# Substitutions in an antibody Fv against a cystatin domain-containing protein

Our target is a cystatin domain-containing protein from Valvatida.

Target sequence: MANTKGTPGGWSDPMPATPKIQGYADAVKPQVQEALGKDFAVYKAVLYIEQVVAGMNYKIKINVGGTNFIHVLLFVSLQGLVEFNQAWGGLKEDDPLEPPK

Starting Fv, with VH and VL each numbered sequentially: VH: QVQLVQSGAEVKKPGASVKVSCKASGYSLTDFFIHWVRQAPGQRLEWMGWIIAFNGVTKYSQKFQGRVTITRDTSASTAYMELSSLRSEDTAVYYCAGHSTKGYHRGGLEYWGQGTLVTVSS VL: DIQMTQSPSTLSASVGDRVTITCRASQSVFGALAWYQQKPGKAPKLLIYDASNLQSGVPSRFSGSGSGTEFTLTISSLQPDDFATYYCQQDFLFTYTFGQGTKVEIK

Backbone model:
Amino acid sequence: MANTKGTPGGWSDPMPATPKIQGYADAVKPQVQEALGKDFAVYKAVLYIEQVVAGMNYKIKINVGGTNFIHVLLFVSLQGLVEFNQAWGGLKEDDPLEPPK
Amino acid sequence: QVQLVQSGAEVKKPGASVKVSCKASGYSLTDFFIHWVRQAPGQRLEWMGWIIAFNGVTKYSQKFQGRVTITRDTSASTAYMELSSLRSEDTAVYYCAGHSTKGYHRGGLEYWGQGTLVTVSS
Amino acid sequence: DIQMTQSPSTLSASVGDRVTITCRASQSVFGALAWYQQKPGKAPKLLIYDASNLQSGVPSRFSGSGSGTEFTLTISSLQPDDFATYYCQQDFLFTYTFGQGTKVEIK
């Protein structure tokens, strides 16, 4: 797999979600649902970007049913703790998965 | 092409310390996680720790915590591993190895140095 | 730490044989598993990352499979160049643990 272009500590290009990424998304699902005011019966990670810090930041594109998507930003600490940061709702499949500002 | 070039072989007495260097060429060191992995004669590969070269954050294996220190000098494009309180069982080949901080495939150690033999004898 | 156990420790095979090496983790590592080939006097070479992805430049006769706690490296048709020791390695929790290795001897 080729490395993405960019600066050290920058965000990666989008990659297909893996079982590990789904696991992180699942760990923060209660906080995502509270932040967006919705319960999601469908909650499937499809793409992610990552940033190496003192741990790992992830922003994940999640299908929440049909053509409806959300993005979730979370942090995984060096100790393996998964910490929710922010969610964006009301998105479509083609809304780009971009680094947070 | 990325190359990791390590310092030469060392002979040490028990109780001493050793510091092995690992110079990145072809790319900036700050593009990598740099790991240190050792292999005693006839034994398995043994992970010692890593450093994120651009920010200096480290993590050490529990076995080596307290004896190993991993550092880097970004201006010299060089990482270092220092192992203290050496014993005869520390005789091994010490490898530096790296993977990109910018890639899709964070799994696996893609680049390896040539290895540095450290011999600890009385 | 997550312990990695390989089997067998040594195997002998003929050119053309299908070779299978297994790796077991003491707890789930999901797909965070790599395979390496090491020849005497040389540094290890990455073959497979994330359980099943073939590293660039590695022959397609090598493949990896598995998830969770059980993983397999397969060489579909063993070649003379494949004489080596093979290691699995997990990288799930920012720690890196190697199996004890499997030496493949070509008859």

Every structure and outcome here is a computational prediction, and nothing comes from an assay.

## VH Phe33Arg/Thr101Ile/Tyr111Ser and VL Phe94Met

By the model's reckoning, this mutant binds about as well as the template, our best design so far, which stays unchanged. VH Arg33 gives up phenylalanine's packing against target Val52, but VH Ile101 now reaches that valine, perhaps compensating. VL Met94 keeps a hydrophobic side chain against target Gly55, Met56 and Val76, while losing Leu78.

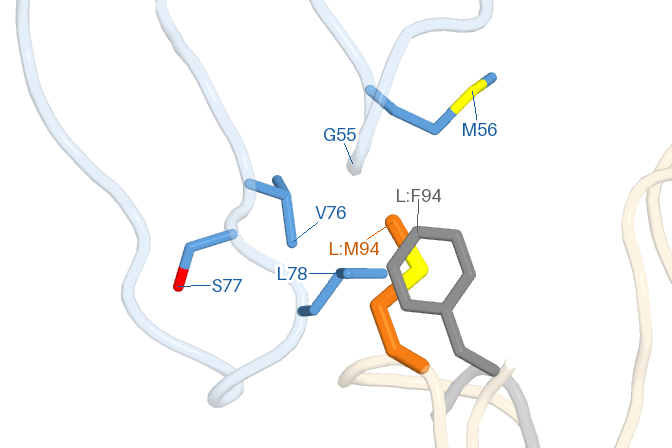
VL Phe94Met near target Met56, Val76 and Leu78, with the old side chain gray, the new one orange and the target blue. Here and below, any dashes link polar atoms that lie close in one sampled model; the discussion ignores those that don't recur across predictions.

## VH Lys102Gly/Gly103Ser/Arg106His/Gly108Ala

With these CDR-H3 substitutions, the Fv is predicted to hold the target about as firmly. Removing VH Lys102 costs its contact with target Gly6, and the replacements at most graze the target. Elsewhere, VL Asp91 forms a salt bridge with target Lys20, without net benefit.

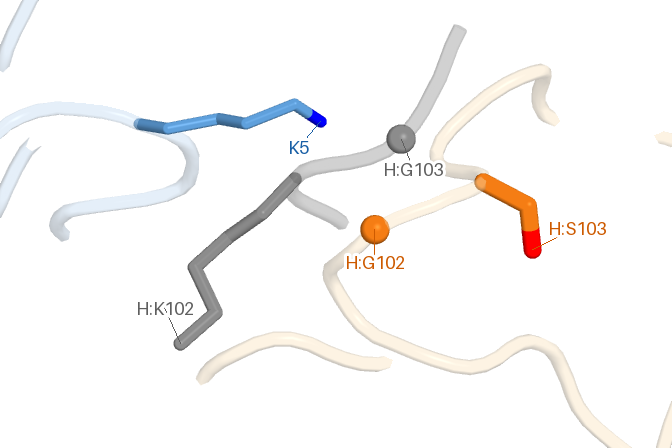
VH Lys102Gly/Gly103Ser near target Lys5.

## VH Gly103Tyr/His105Tyr

Per the model, this pair probably leaves affinity unaltered. VH Tyr105 makes a backbone hydrogen bond to target Glu50 and rests against Met56, where histidine had no steady contact. The pose also shifts, so these contacts may simply replace others.

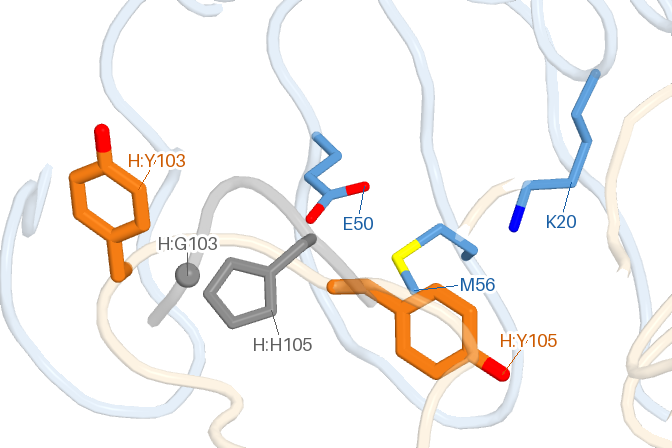
VH Gly103Tyr/His105Tyr near target Lys20, Glu50 and Met56.

## VH Asp31Ser/Thr101Ile/Lys102Gly/Arg106His

Under these substitutions, computed affinity holds steady. VH Ile101 again finds target Val52, while VH Gly102 trades packing at target Gly6 for glancing contacts. We may be seeing a small gain offset a small loss.

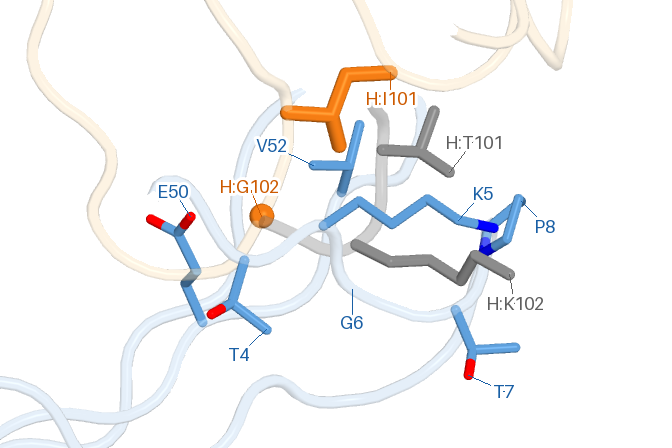
VH Thr101Ile/Lys102Gly near target Gly6, Glu50 and Val52.

## VH Thr30Val and VL Tyr49Val

With these valines, the modelled hold on the target is essentially unchanged. VH Thr30 only brushes target Pro8, and valine loses even that. VL position 49, in the framework, has no steady contact either way, so little seems at stake.

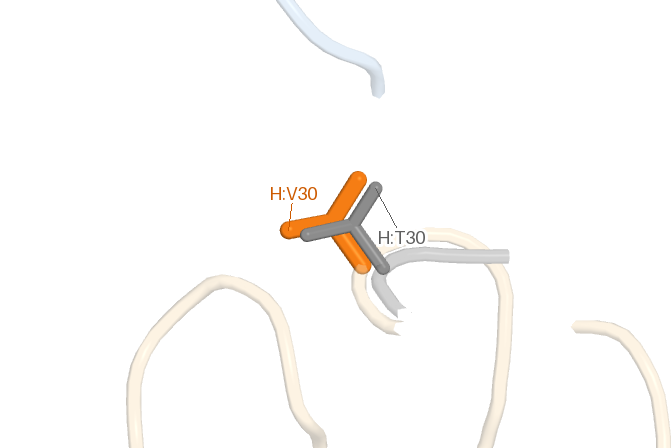
VH Thr30Val, with no target residue close enough to draw.

## VH Tyr111Lys

The model rates the Tyr111Lys mutant on a par with the template. Neither side chain steadily touches the target, so the added charge presumably has no partner there.

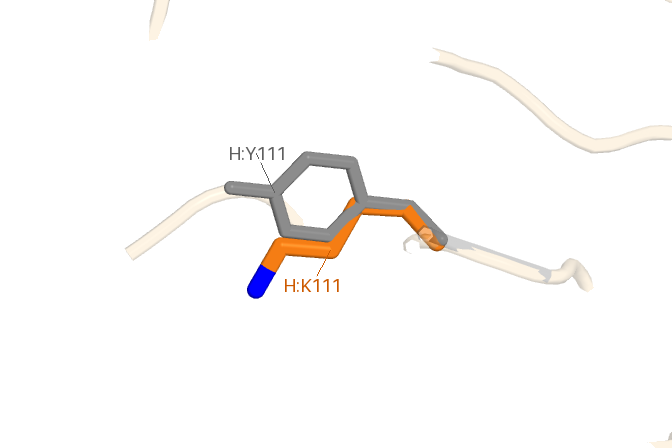
VH Tyr111Lys, with no target residue within drawing range.

## VL Tyr49Met/Phe92Ile

With this pair, the Fv is expected to hold on just as firmly. VL Ile92 lies against target Lys20, as phenylalanine does, suggesting that this contact needs no aromatic ring. We still have our starting design as the template.

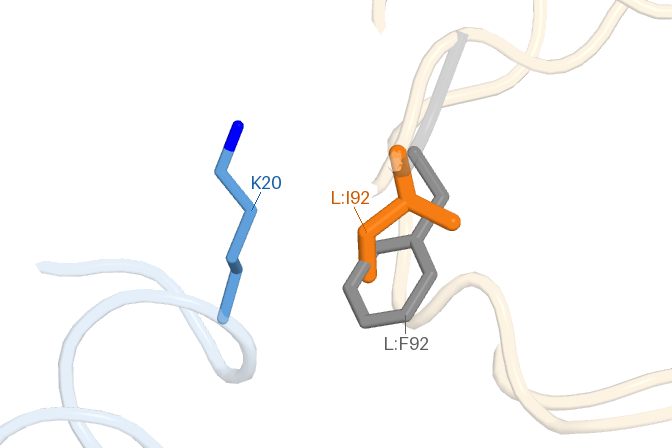
VL Phe92Ile beside target Lys20.

## VH Thr30Gln/His105Asp

Per the model, Thr30Gln/His105Asp probably boosts affinity, and this mutant becomes the template. Look at CDR-H3, where VH His105 has no steady contact. Aspartate forms a salt bridge with target Lys20, accepts a hydrogen bond from Tyr58 and nestles against Tyr48, despite the like charge of nearby Glu50. VH Gln30 merely brushes target Pro8, so aspartate is the likelier contributor, although the substitutions arrive together.

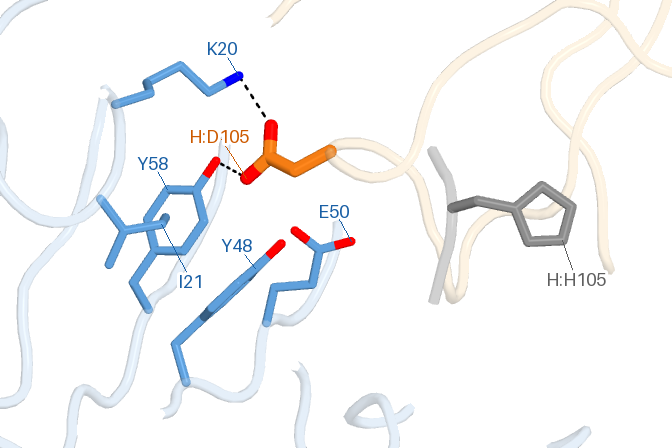
VH His105Asp among target Lys20, Tyr48, Glu50 and Tyr58.

## VH Thr101Ile/Lys102Gly/Asp105His/Arg106His

With these substitutions in place, predicted affinity falls, and we keep the template. Restoring VH His105 removes the bonds to target Lys20 and Tyr58, and VH Tyr104 lets go of target Glu50 and Met56. VH His106 does gain a hydrogen bond to target Tyr48. The other three substitutions are tolerated in an earlier mutant, which points toward the lost aspartate.

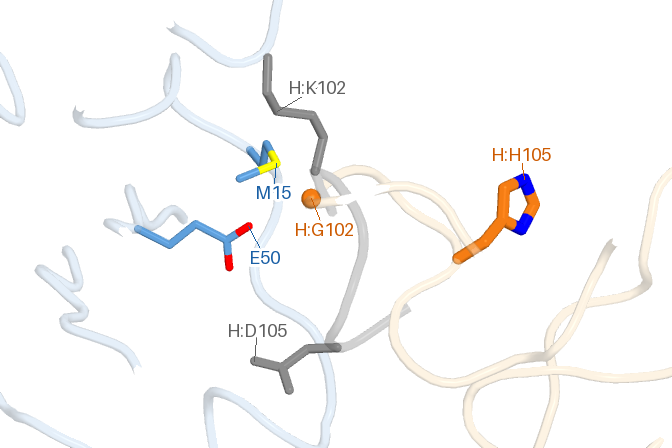
VH Lys102Gly/Asp105His near target Met15 and Glu50.

## VH Phe33Tyr/Ile52Leu

With Phe33Tyr/Ile52Leu, the computed hold loosens, so neither is retained. Both original side chains press against target Val52, and both replacements only skim it. The salt bridge from VH Asp105 to target Lys20 disappears too. An added hydroxyl and a moved branch point are modest changes, so the fit around this valine may be quite exact.

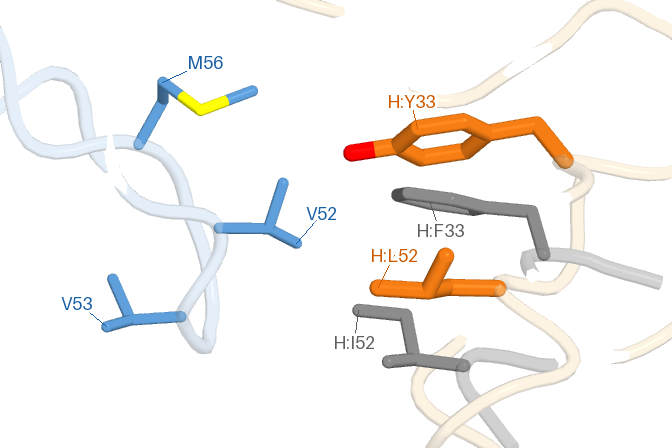
VH Phe33Tyr/Ile52Leu around target Val52, Val53 and Met56.

## VH Gly103His

By the model's reckoning, the Gly103His mutant is a stronger binder, and it becomes the template. Glycine just touches target Glu50, and histidine adds only a light contact with Met15. This single substitution earns the credit, but its contacts don't explain the gain.

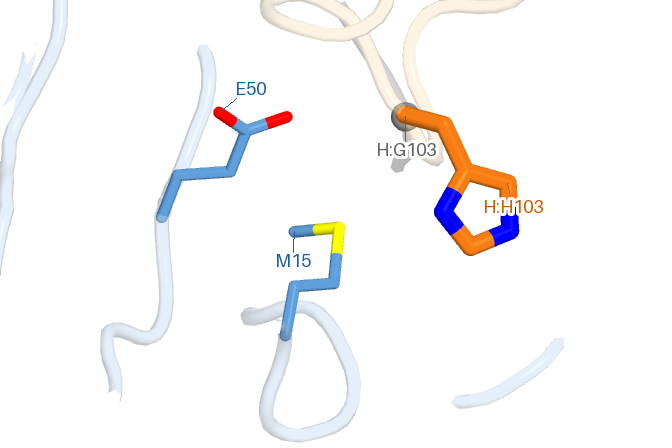
VH Gly103His near target Met15 and Glu50.

## VH Phe33Leu/Tyr104Ser

With this pair, the Fv is predicted to hold the target far less firmly, and we discard it. In the template, VH Phe33 covers target Val52, while VH Tyr104 lies against target Met56 and makes a backbone hydrogen bond to Glu50. With both rings gone, the model cannot place the Fv reliably.

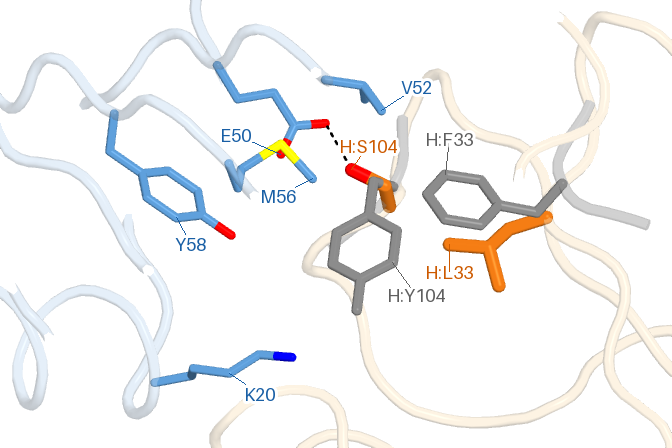
VH Phe33Leu/Tyr104Ser with target Glu50, Val52 and Met56.

## VH Phe33Ile/Tyr104Ser and VL Phe30Leu/Leu93Val

Per the model, this combination probably lowers affinity sharply, and the template stands. VH Ile33 hardly reaches target Val52, and VH Ser104 loses target Met56 and the bond to Glu50. Serine has the same backbone, so tyrosine's ring may help position it. The smaller VL side chains also surrender target Pro19 and Tyr24, so we cannot blame one site.

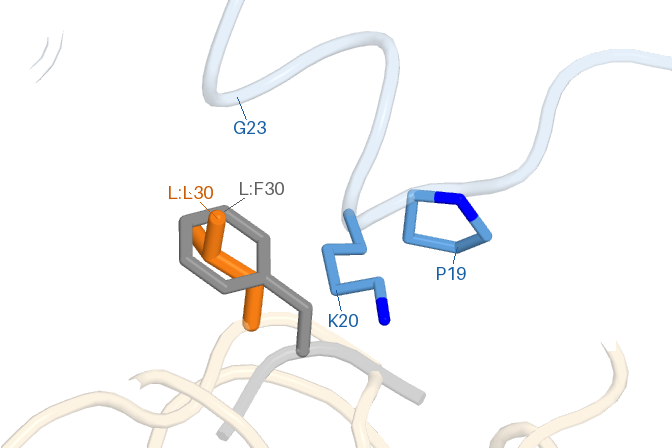
VL Phe30Leu beside target Pro19, Lys20 and Gly23.

## VH Gln30Thr/Phe33Tyr

Under Gln30Thr/Phe33Tyr, computed affinity drops steeply, so we keep the template. VH Gln30 by now packs against target Pro8, and threonine loses that contact. VH Tyr33 again only skims target Val52, while VH Thr101 and Tyr104 slip from their partners. Notice that VL Asp91 gains a salt bridge to target Lys20, which evidently cannot make up for these losses.

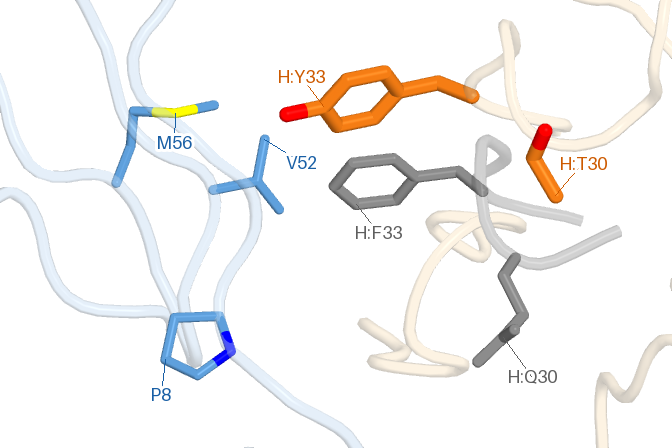
VH Gln30Thr/Phe33Tyr near target Pro8, Val52 and Met56.

## VH His99Gln and VL Phe30Pro/Ala32Asp/Leu93Ile

With these substitutions, the modelled hold tightens, and all four enter the template. In CDR-L1, VL Asp32 turns alanine's faint contact with target Lys20 into a salt bridge. VL Pro30 stays against that lysine but gives up target Pro19 and Gly23. VL Ile93 exchanges target Tyr24 for Gln79, and VH Gln99 has no steady contact. The charge pair is a plausible explanation, though no mutant isolates it.

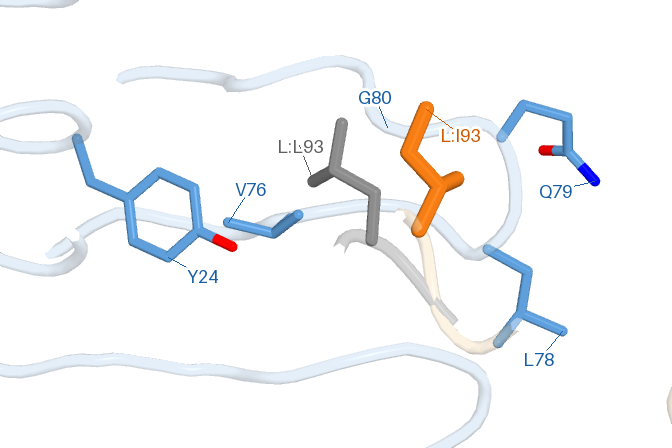
VL Leu93Ile near target Tyr24, Gln79 and Gly80.

## VL Pro30Gly/Phe94Arg

The model rates this mutant a far weaker binder, and we set it aside. VL Phe94 normally sits against target Gly55, Met56 and Leu78, and VL Pro30 against target Lys20, but the mutant has no dependable pose. Methionine is tolerated at VL position 94 earlier, so bringing charge to this nonpolar patch may be the trouble. Glycine could also slacken CDR-L1.

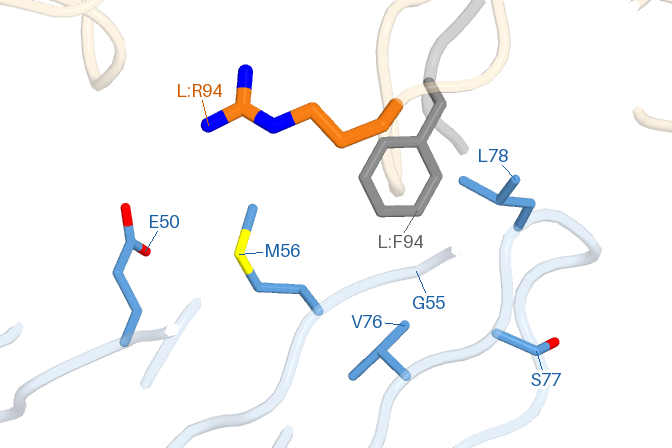
VL Phe94Arg with target Gly55, Met56, Val76 and Leu78.

## VH Trp50Tyr/Asn55Ser

With this CDR-H2 pair, the Fv is expected to hold on much less firmly, and the template remains. VH Trp50 packs against target Leu78, whereas VH Asn55 only grazes target Val53 and Ala54. Again we get no reliable pose, and the loss of the broad indole ring is the likelier cause.

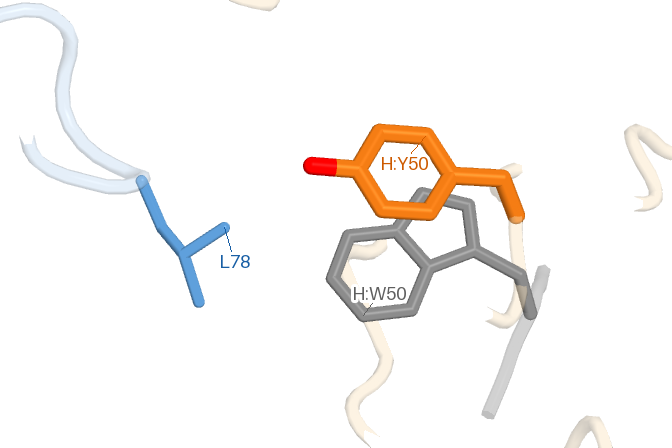
VH Trp50Tyr with target Leu78.

## VH Trp50Ile/Val57Leu/Lys102Glu/Tyr104Lys

Per the model, these substitutions probably lower affinity greatly, and none is kept. VH Ile50 loses target Leu78, and VH Lys104 makes no steady contact, even with the oppositely charged target Glu50. VH Leu57 keeps target Ala54 and VH Glu102 reaches target Gly6, but the pose shifts and VH Asp105 loses its salt bridge. Once more, removing aromatic rings appears costly.

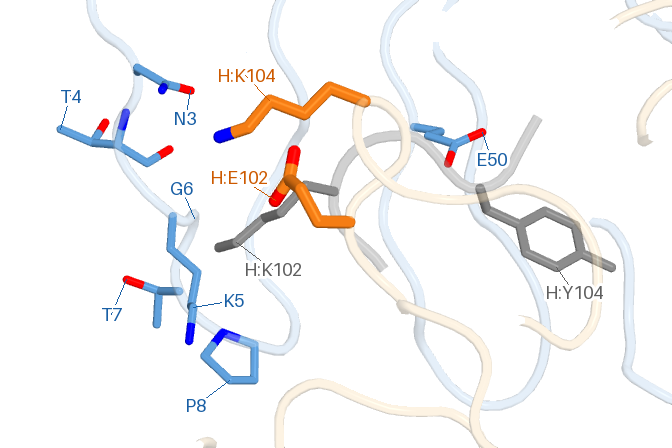
VH Lys102Glu/Tyr104Lys near target Gly6 and Glu50.

## What this target wants

Our best design carries VH Thr30Gln/His99Gln/Gly103His/His105Asp and VL Phe30Pro/Ala32Asp/Leu93Ile. It has a confidently modelled interface and is predicted to bind far better than the starting Fv.

Its sequence: VH: QVQLVQSGAEVKKPGASVKVSCKASGYSLQDFFIHWVRQAPGQRLEWMGWIIAFNGVTKYSQKFQGRVTITRDTSASTAYMELSSLRSEDTAVYYCAGQSTKHYDRGGLEYWGQGTLVTVSS VL: DIQMTQSPSTLSASVGDRVTITCRASQSVPGDLAWYQQKPGKAPKLLIYDASNLQSGVPSRFSGSGSGTEFTLTISSLQPDDFATYYCQQDFIFTYTFGQGTKVEIK

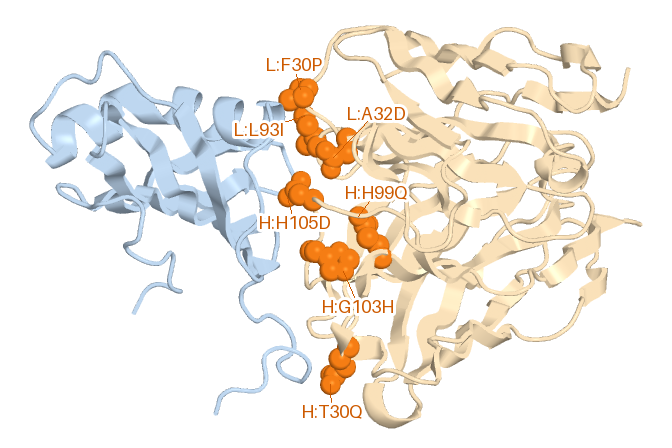
The whole final complex, with the target pale blue, the Fv pale orange and the substituted side chains as orange spheres.

The predictions favor acidic side chains around target Lys20, at VH position 105 and VL position 32, with VH Asp105 also bonding to target Tyr58. They favor close, largely nonpolar packing around target Val52, from VH Phe33, Ile52, Phe54 and Thr101. They also favor large rings over target Met56 and Leu78, supplied by VH Trp50, VH Tyr104 and VL Phe94. At the edges, VH Gln30 meets target Pro8, VL Ile93 meets target Gln79 and Gly80, and VH His103 helps for reasons we cannot see.

The predictions argue against shrinking VH Trp50 or Tyr104, putting a charge at VL position 94, and thinning the packing on target Val52 without replacing it. These warnings all come from combined substitutions, so they remain inferences. Positions away from the target, such as VH 111 and VL 49, appear to offer little.